# Mutating a minibinder against FliW

The target is the flagellar assembly factor FliW from Eubacteriales.

Target sequence: MRGETMLIQTKHFGEAEIDDKKIIRFEQGIFGFEDQKEFVVLYESEAEESPFCWLQSIHETHICLPMIDPLIWFPEYQPDLADEEILKLGALDPNAISVYTVVVVPENLEEMTTNLRAPIVINLETKKGAQIVTVEEQYQIRENLYRRIKTAGEE

Starting minibinder: NNFRSSEERESIEKAEEALQKIIQMVKELKDSISEKKFESLQSQIQKLQSRVEELIKNGKSSSIEALYFLLRALLYYLAELSGKKIKIFAER

Modelled complex:
């Protein structure tokens, strides 16, 4: 009757007790990890202070992708996602969809990028997720995030 | 403008704390990484340290938040590099 939990090993937060209702199903996996079907989203702290969240595989500890809400740094981001892809997530209302973009953090922070071309899309009501390529071809897989953050800090 | 809200002071303290953690982690990694990588990290620390000092004197809230994001990104990179878990500054 109480929700079940499980223990998983996470890349950055040690052993975590996860409510099984928080597990997100990726029927097609994500790019580069197509055989990984089940993930959780982890946050470092209370949501408003954390700049990153993590897409953590529940099965493979080392598979853990940092993500951001792209609208924080790219407020103009309005990706066109094909309706049939969104419907596969069980969403009839686009407002039930959360959109994240994967970040690559290299040694030189000036080269930090985020993938605006293929966001991670999650329906939080159905707990289904997918990585979906935008209809727009102008969005970059390696959009420079560092430069965008610096520009926002100068406002 | 020398006056700061409590939110700005807390943000500055978080940025300083993040910077000190980064400095310590790089010291601990020195013998585990190449000299080139160590020098690159030290250079980035110096740049970030100068930014923190500048923002303490003259920064706006949005500049502090952007700098904090960069500091957190570097902490994430160091966690990747070391393979060790890090305790993030805020507890639940």
């Amino acid at each position: 009757m109480r929700g079940e939990t499980m223990l998983i090993q996470t890349k950055h937060f040690g052993e975590a007790e996860i409510d099984d209702k928080k597990i997100i199903r990726f029927e097609q996996g994500i790019f580069g990890f197509e055989d990984q079907k089940e993930f959780v989203v982890l946050y470092e702290s209370e949501a408003e202070e954390s700049p990153f969240c993590w897409l953590q595989s529940i099965h493979e500890t080392h598979i853990c992708l940092p993500m951001i809400d792209p609208l924080i740094w790219f407020p103009e981001y309005q990706p066109d996602l094909a309706d049939e892809e969104i419907l596969k997530l069980g969403a009839l209302d686009p407002n039930a969809i959360s959109v994240y973009t994967v970040v690559v953090v290299p040694e030189n922070l000036e080269e930090m990028t985020t993938n605006l071309r293929a966001p991670i899309v999650i329906n939080l009501e159905t707990k289904k997720g997918a990585q979906i390529v935008t209809v727009e071809e102008q969005y970059q897989i390696r959009e420079n995030l560092y430069r965008r953050i610096k520009t926002a800090g100068e406002e | 403008n020398n006056f700061r809200s409590s939110e700005e002071r807390e943000s500055i303290e978080k940025a300083e704390e993040a910077l000190q953690k980064i400095i310590q982690m790089v010291k601990e990694l020195k013998d585990s990484i190449s000299e080139k990588k160590f020098e690159s990290l030290q250079s980035q620390i110096q740049k970030l340290q100068s930014r923190v000092e500048e923002l303490i004197k003259n920064g706006k809230s949005s500049s502090i938040e952007a700098l904090y994001f960069l500091l957190r990104a570097l902490l994430y990179y160091l966690a990747e590099l070391s393979g060790k878990k890090i305790k993030i500054f805020a507890e639940r």

All structures and binding outcomes here are computed predictions, not measurements.

## Design 1

Problem. On binder helix 3, F69 fills a hydrophobic pocket formed by target P51, F52, I68, W73, M112, L145 and I149, while Y77 rests on target P106 and E107. Good or bad for binding: F69L/Y77R?

Solution. Bad: predicted binding falls far below that of the starting sequence, which remains the working design. The binder cannot be placed reliably. Leucine may underfill the pocket, and arginine may be a poor substitute for a ring against proline.

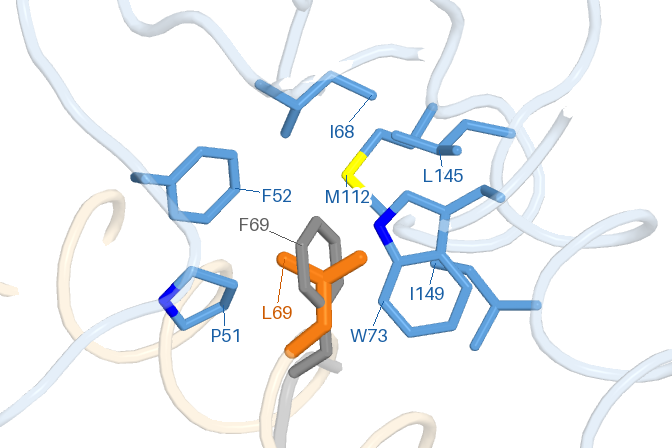
F69L among target residues including F52, W73 and M112, with the old side chain gray, the new one orange and the target's residues blue. In every panel, a dashed line is a polar contact in that particular model; the text follows the consensus of the predictions, so the two can differ.

## Design 2

Problem. F69S/Y77F changes the same pocket residue and the same tyrosine beside target P106. Can I order it without worrying about losing binding?

Solution. No, predicted binding drops sharply, and no dependable complex emerges. Small, polar serine probably leaves the pocket empty, though losing the tyrosine hydroxyl could also matter.

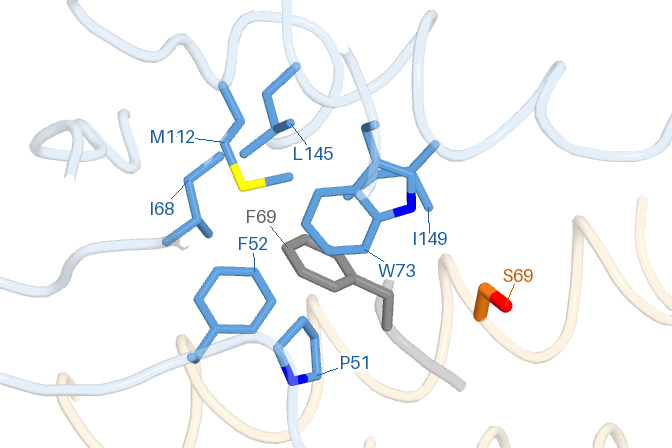
F69S with target P51, F52, W73 and neighboring residues.

## Design 3

Problem. Binder L70 lies against target Y146 and I149, and binder Y77 against target P106 and E107. Binder E80 pairs with target K11 and hydrogen-bonds to H12, while K85, in a binder loop, meets target H12 and G14. Is it correct that L70N/Y77F/E80R/K85R outperforms the working design?

Solution. Incorrect; it is predicted to do far worse, with its placement uncertain. Lost hydrophobic contact at position 70 and repulsion from target K11 are plausible causes, but neither is isolated.

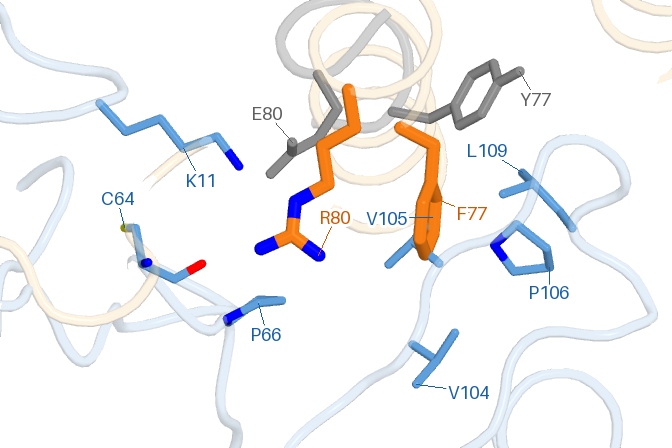
Y77F/E80R laid onto the earlier design's pose, near target K11, P66, V105 and P106.

## Design 4

Problem. Binder S62, on helix 3, grazes target A152 and G153. What happens to binding with S62D?

Solution. It is predicted to stay put, so the mutation is not kept. Aspartate only brushes target G153, apparently finding no partner for its charge.

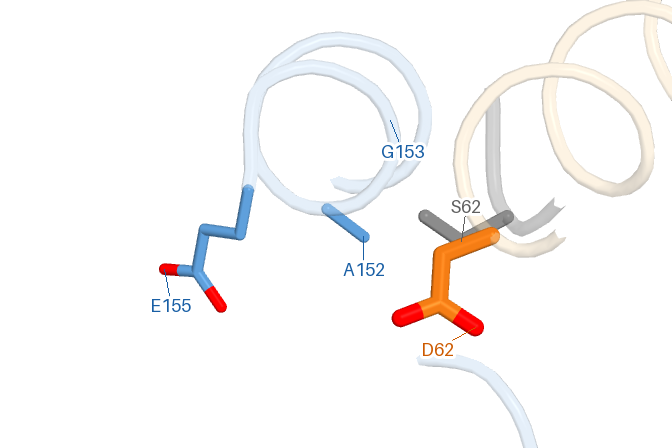
S62D beside target A152, G153 and E155.

## Design 5

Problem. Binder F69 occupies the hydrophobic pocket, and Y76, further along helix 3, nestles against target H12, W54, P66 and V105. Good or bad for binding: F69Y/Y76H?

Solution. Bad: modelled binding weakens, and the new contacts cannot be trusted. The pocket may disfavor a hydroxyl, or histidine may cover its patch less well than tyrosine.

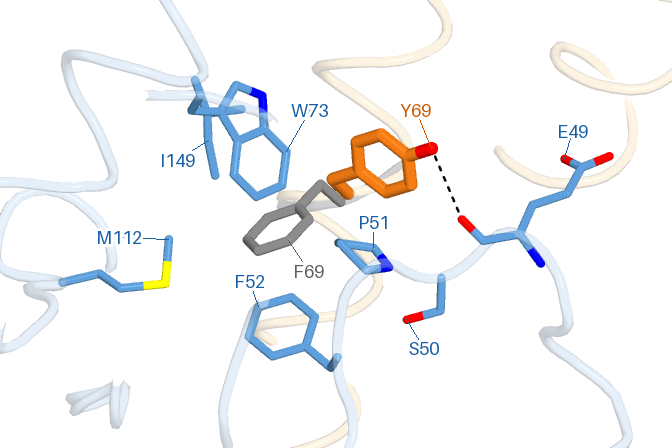
F69Y with target residues including P51, F52, W73 and M112.

## Design 6

Problem. Binder R72 forms a salt bridge with target E44 and leans on P51. Binder A90, on helix 4, skims target E44 and S45. Can I order R72F/A90H without losing binding?

Solution. Yes, binding is expected to hold steady, though the pair is not adopted. Phenylalanine contacts target P51, F52 and W54, and histidine meets target E44 and E46. Binder K47 gains a salt bridge to target E110, while binder K37 loses one to target E107. New packing may offset the lost arginine bridge.

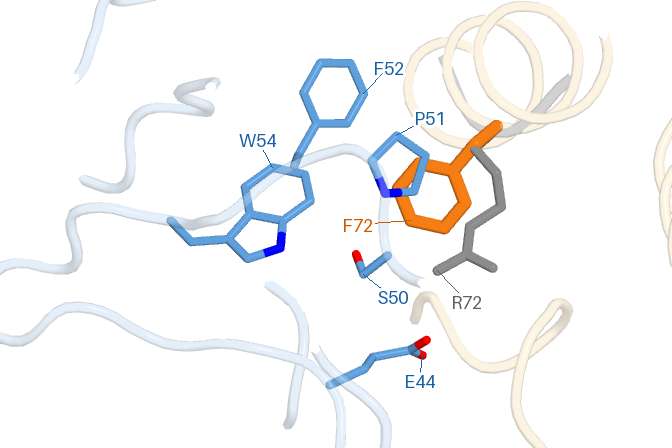
R72F near target E44, P51, F52 and W54.

## Design 7

Problem. Binder S62 sits at the rim, in light contact with target A152 and G153. Is it correct that S62T outperforms the working design?

Solution. Incorrect; predicted performance is on par, and serine stays. Threonine grazes target G153 and E155, and binder K47 pairs with target E110. Another short side chain seems to add little here.

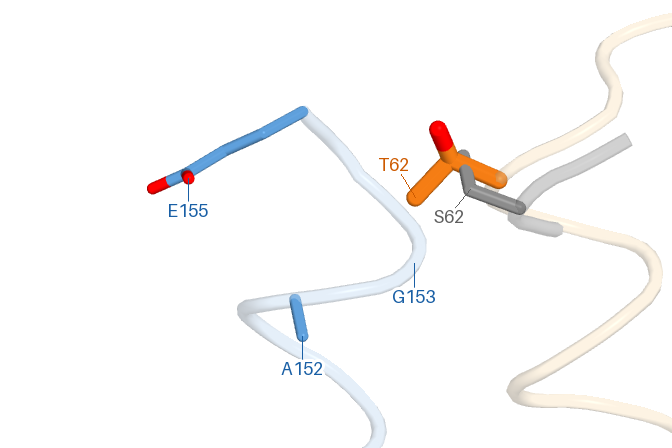
S62T beside target A152, G153 and E155.

## Design 8

Problem. Binder Q44, on helix 2, hydrogen-bonds to the backbone of target E107 and L109. What happens to binding with Q44M?

Solution. It goes down in the prediction. Methionine rests on target L109, and binder K37 loses its bridge to target E107. The likely cost is glutamine's amide, whose grip on the loop backbone methionine cannot reproduce.

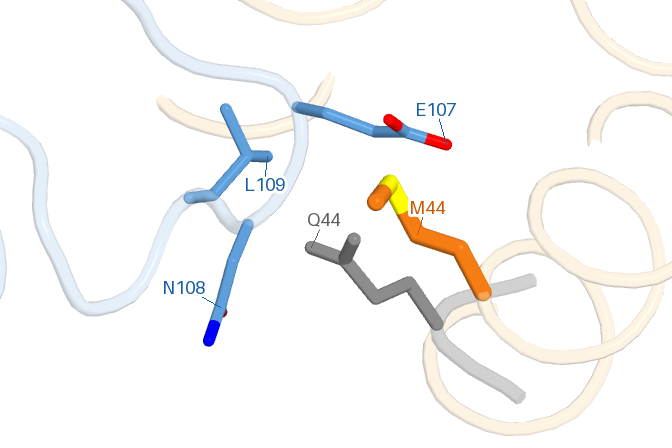
Q44M against target E107, N108 and L109.

## Design 9

Problem. Along binder helix 3, S63 hydrogen-bonds to target G153, L70 contacts target Y146 and I149, A79 brushes target H12, and E80 engages target K11 and H12. Good or bad for binding: S63N/L70F/A79R/E80K?

Solution. Bad, by a large predicted margin, with no convincing docked arrangement. New positive charges near target K11 are suspect, although added bulk elsewhere could contribute.

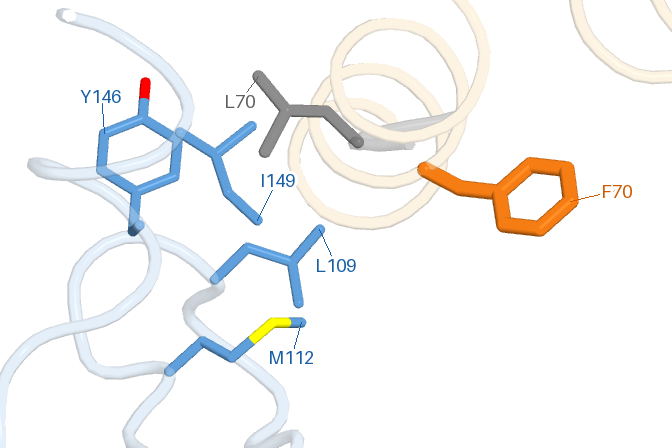
L70F among target L109, M112, Y146 and I149.

## Design 10

Problem. Binder S63 sits against target G153 and hydrogen-bonds to its backbone. Can I order S63G without losing binding?

Solution. Yes, modelled binding holds steady; the working design is unchanged. Glycine hardly reaches target G153, while binder K47 pairs with target E110 and binder I88 meets target L42 and Y43. The serine hydrogen bond appears dispensable.

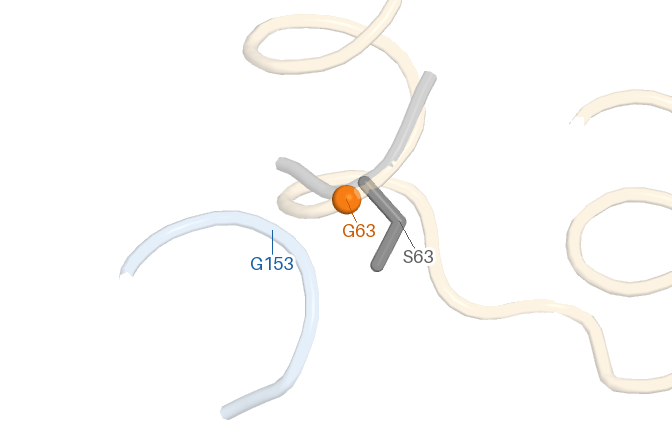
S63G next to target G153.

## Design 11

Problem. Binder L74, on helix 3, makes only glancing contact with target L109. Is it correct that L74I outperforms the working design?

Solution. Incorrect; it is predicted to underperform. The glancing contact persists, binder I88 gains contact with target L42, and binder S40 loses its hydrogen bond to target E107. Local contacts do not explain the drop; perhaps the beta-branched side chain disturbs the helix.

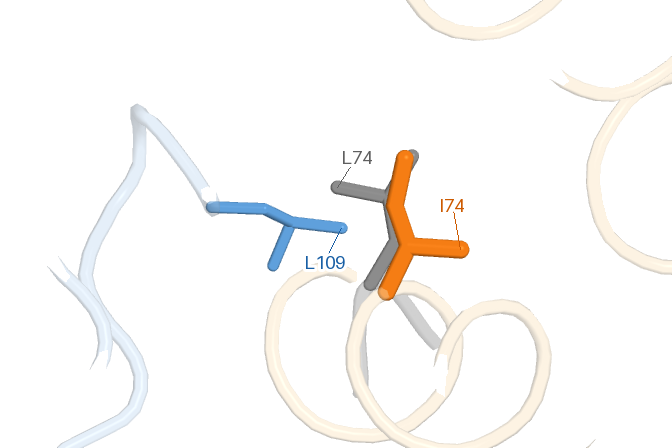
L74I next to target L109.

## Design 12

Problem. Binder R51, on helix 2, just reaches target K150. What happens to binding with R51E?

Solution. Predicted binding goes up, and R51E enters the working design. Glutamate forms a salt bridge with target K150, although binder S63 loses its hydrogen bond to target G153. Replacing like charges with an attractive pair probably explains the gain.

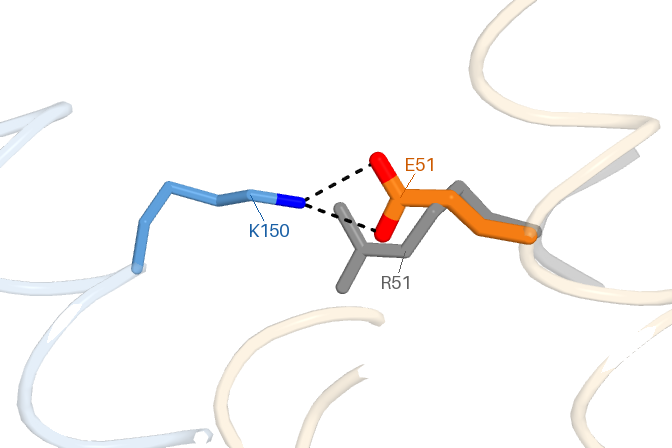
R51E next to target K150.

## Design 13

Problem. Binder K37, on helix 2, forms a salt bridge with target E107, and binder S62 grazes target G153. Good or bad for binding: K37M/S62R?

Solution. Good: computed binding improves, and both are carried forward. Methionine lies against target E107. Arginine hydrogen-bonds to the backbone of target I72 and contacts W73 and A152. Binder K14, K47 and S63 also gain polar contacts with target E49, Y146 and G153, respectively. Arginine's reach may supply what aspartate and threonine could not, but neither mutation is tested alone.

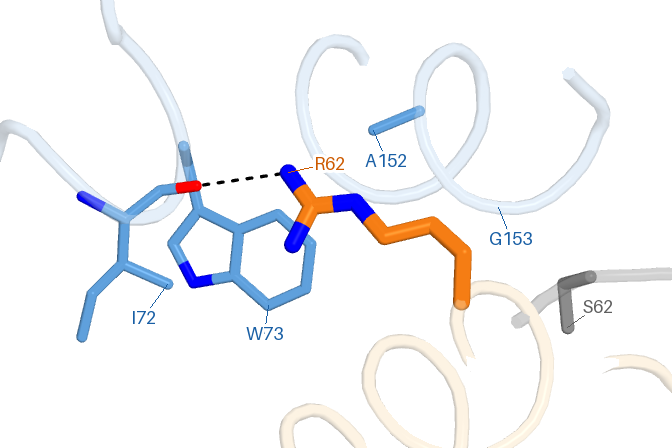
S62R near target I72, W73, A152 and G153, with the old binder laid onto the new pose.

## Design 14

Problem. Binder S63 hydrogen-bonds to target G153, and binder K85 bonds to the backbone of target K11 while touching H12 and G14. On binder helix 4, I86 shares a backbone hydrogen bond with target H12 and contacts F13, while A90 skims target V41, L42 and Y43. Can I order S63A/K85P/I86L/A90L without losing binding?

Solution. Yes, binding is expected to improve, and all four join the working design. Alanine rests on target G153 and proline on target H12. Binder L86 keeps a backbone bond to target H12 and packs against H12 and W54; binder L90 grazes target F13 and E44. Binder K87 gains a backbone bond with target H12 and contact with F13, while binder E80 and I88 lose some packing. Proline may set the loop in a favorable shape, though credit cannot be divided.

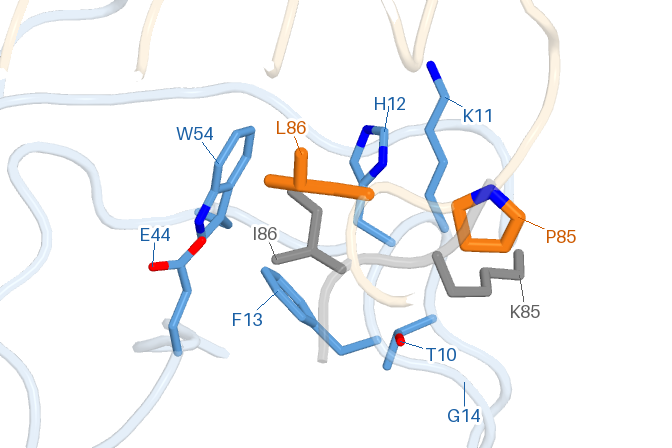
I86L/K85P with target residues including K11, H12, F13 and W54.

## Design 15

Problem. Binder R62 engages target I72, W73 and A152, while binder loop residue K84 brushes target H12. Is it correct that R62I/K84Q outperforms the working design?

Solution. Incorrect; modelled binding is weaker. Glutamine still brushes target H12, but isoleucine only skims target G153. Binder E65 and A66 also lose contact with target W73 and I149, respectively. Losing arginine's reach seems the likelier cause.

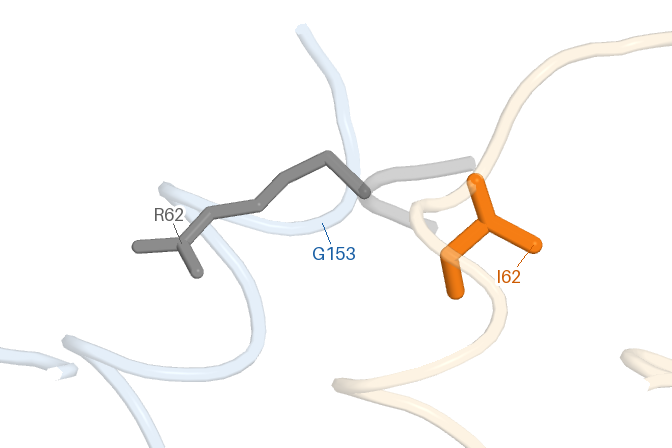
R62I near target G153, with the old binder laid onto the new pose.

## Design 16

Problem. Binder R62 holds target I72, W73 and A152, and binder Y77 covers target V105, P106 and E107. Binder L74 lightly touches target L109, as binder L90 does target F13 and E44. What happens to binding with R62N/L74P/Y77F/L90A?

Solution. It is predicted to fall steeply, leaving no reliable binding geometry. Proline within helix 3 may distort the main binding helix, though the other mutations could share the blame.

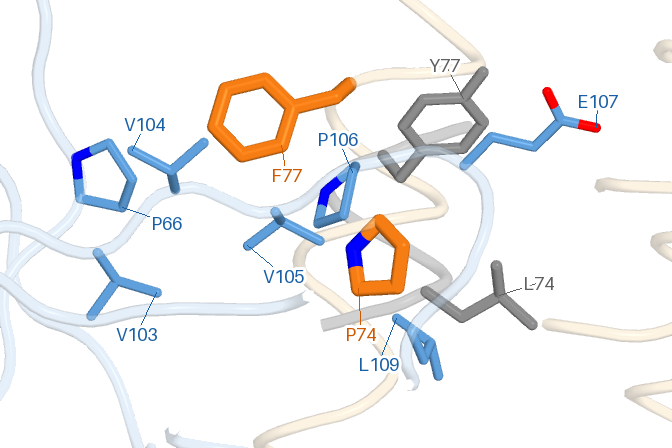
Y77F/L74P laid onto the earlier design's pose, near target V105, P106, E107 and L109.

## Design 17

Problem. On binder helix 3, A66 fits against target W73 and I149, while R72 pairs with target E44 and touches P51. Good or bad for binding: A66M/R72S?

Solution. Bad: predicted binding declines. Methionine contacts target I149, K150 and G153, serine contacts target P51 and F52, and binder A63 leaves target G153. Methionine may crowd its site, and serine gives up the salt bridge without the broad surface phenylalanine offers.

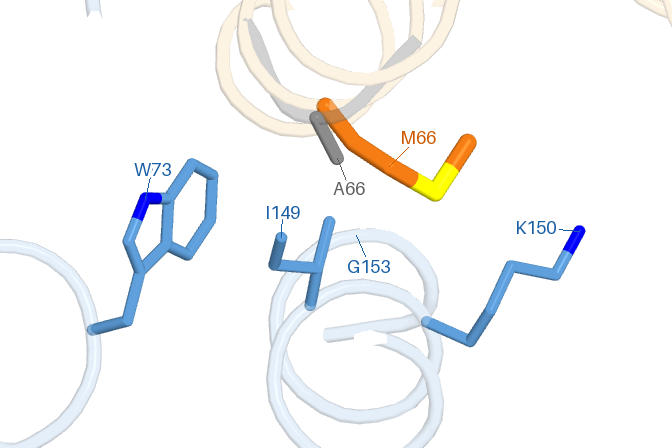
A66M among target W73, I149, K150 and G153.

## Design 18

Problem. Binder Q44 bonds to the backbone of target E107 and L109, and binder E51 pairs with target K150. Can I order Q44L/E51Y without losing binding?

Solution. No, a large drop is predicted. The binder shifts, and neither new residue keeps a stable contact. Binder M37, S40 and K47 lose interactions with target E107 or E110, while binder Q20, I23 and K27 meet target Y146, L109 and N108, respectively. Removing both polar anchors probably dislodges helix 2.

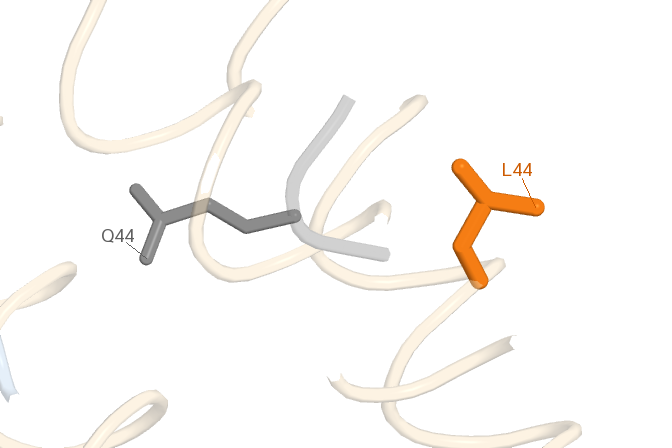
Q44L with the old binder laid onto the new pose and no target residue close enough to draw.

## What FliW wants from a binder

The best overall is design 14, carrying K37M/R51E/S62R/S63A/K85P/I86L/A90L. It is predicted to bind far better than the start, with a confidently modelled interface.

Final sequence: NNFRSSEERESIEKAEEALQKIIQMVKELKDSISEKMFESLQSQIQKLQSEVEELIKNGKSRAIEALYFLLRALLYYLAELSGKPLKIFLER

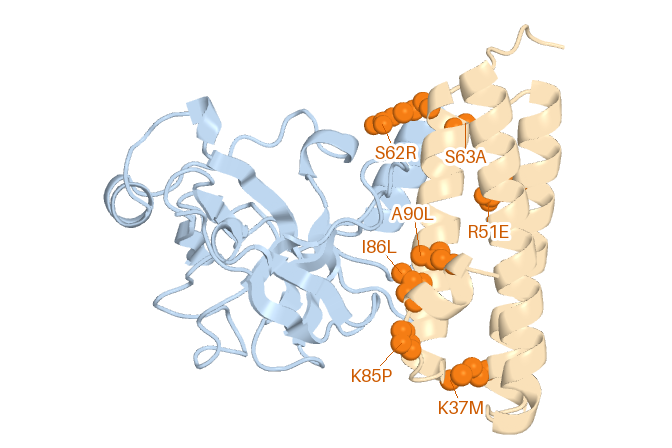
The final complex, with the target pale blue, the binder pale orange and side chains that differ from the start as orange spheres.

The predictions favor a hydrophobic face on binder helix 3: F69 in the pocket, L70 and small A66 and A73 nearby, and aromatic Y76 and Y77 beyond. Evidence for these comes from contacts and combined mutations.

Around that core, they favor an amide at binder position 44 for the target's loop backbone, and glutamates at 51 and 80 facing target K150 and K11. The improved combinations add a long arginine at 62 reaching target I72 and W73, and a binder P85–L86–K87 segment lying along target H12 and F13. Position 63 tolerates small residues.

The predictions argue against smaller or more polar residues in the core, positive charges facing the target's lysines, hydrophobic replacements for binder Q44, and isoleucine or proline at binder position 74.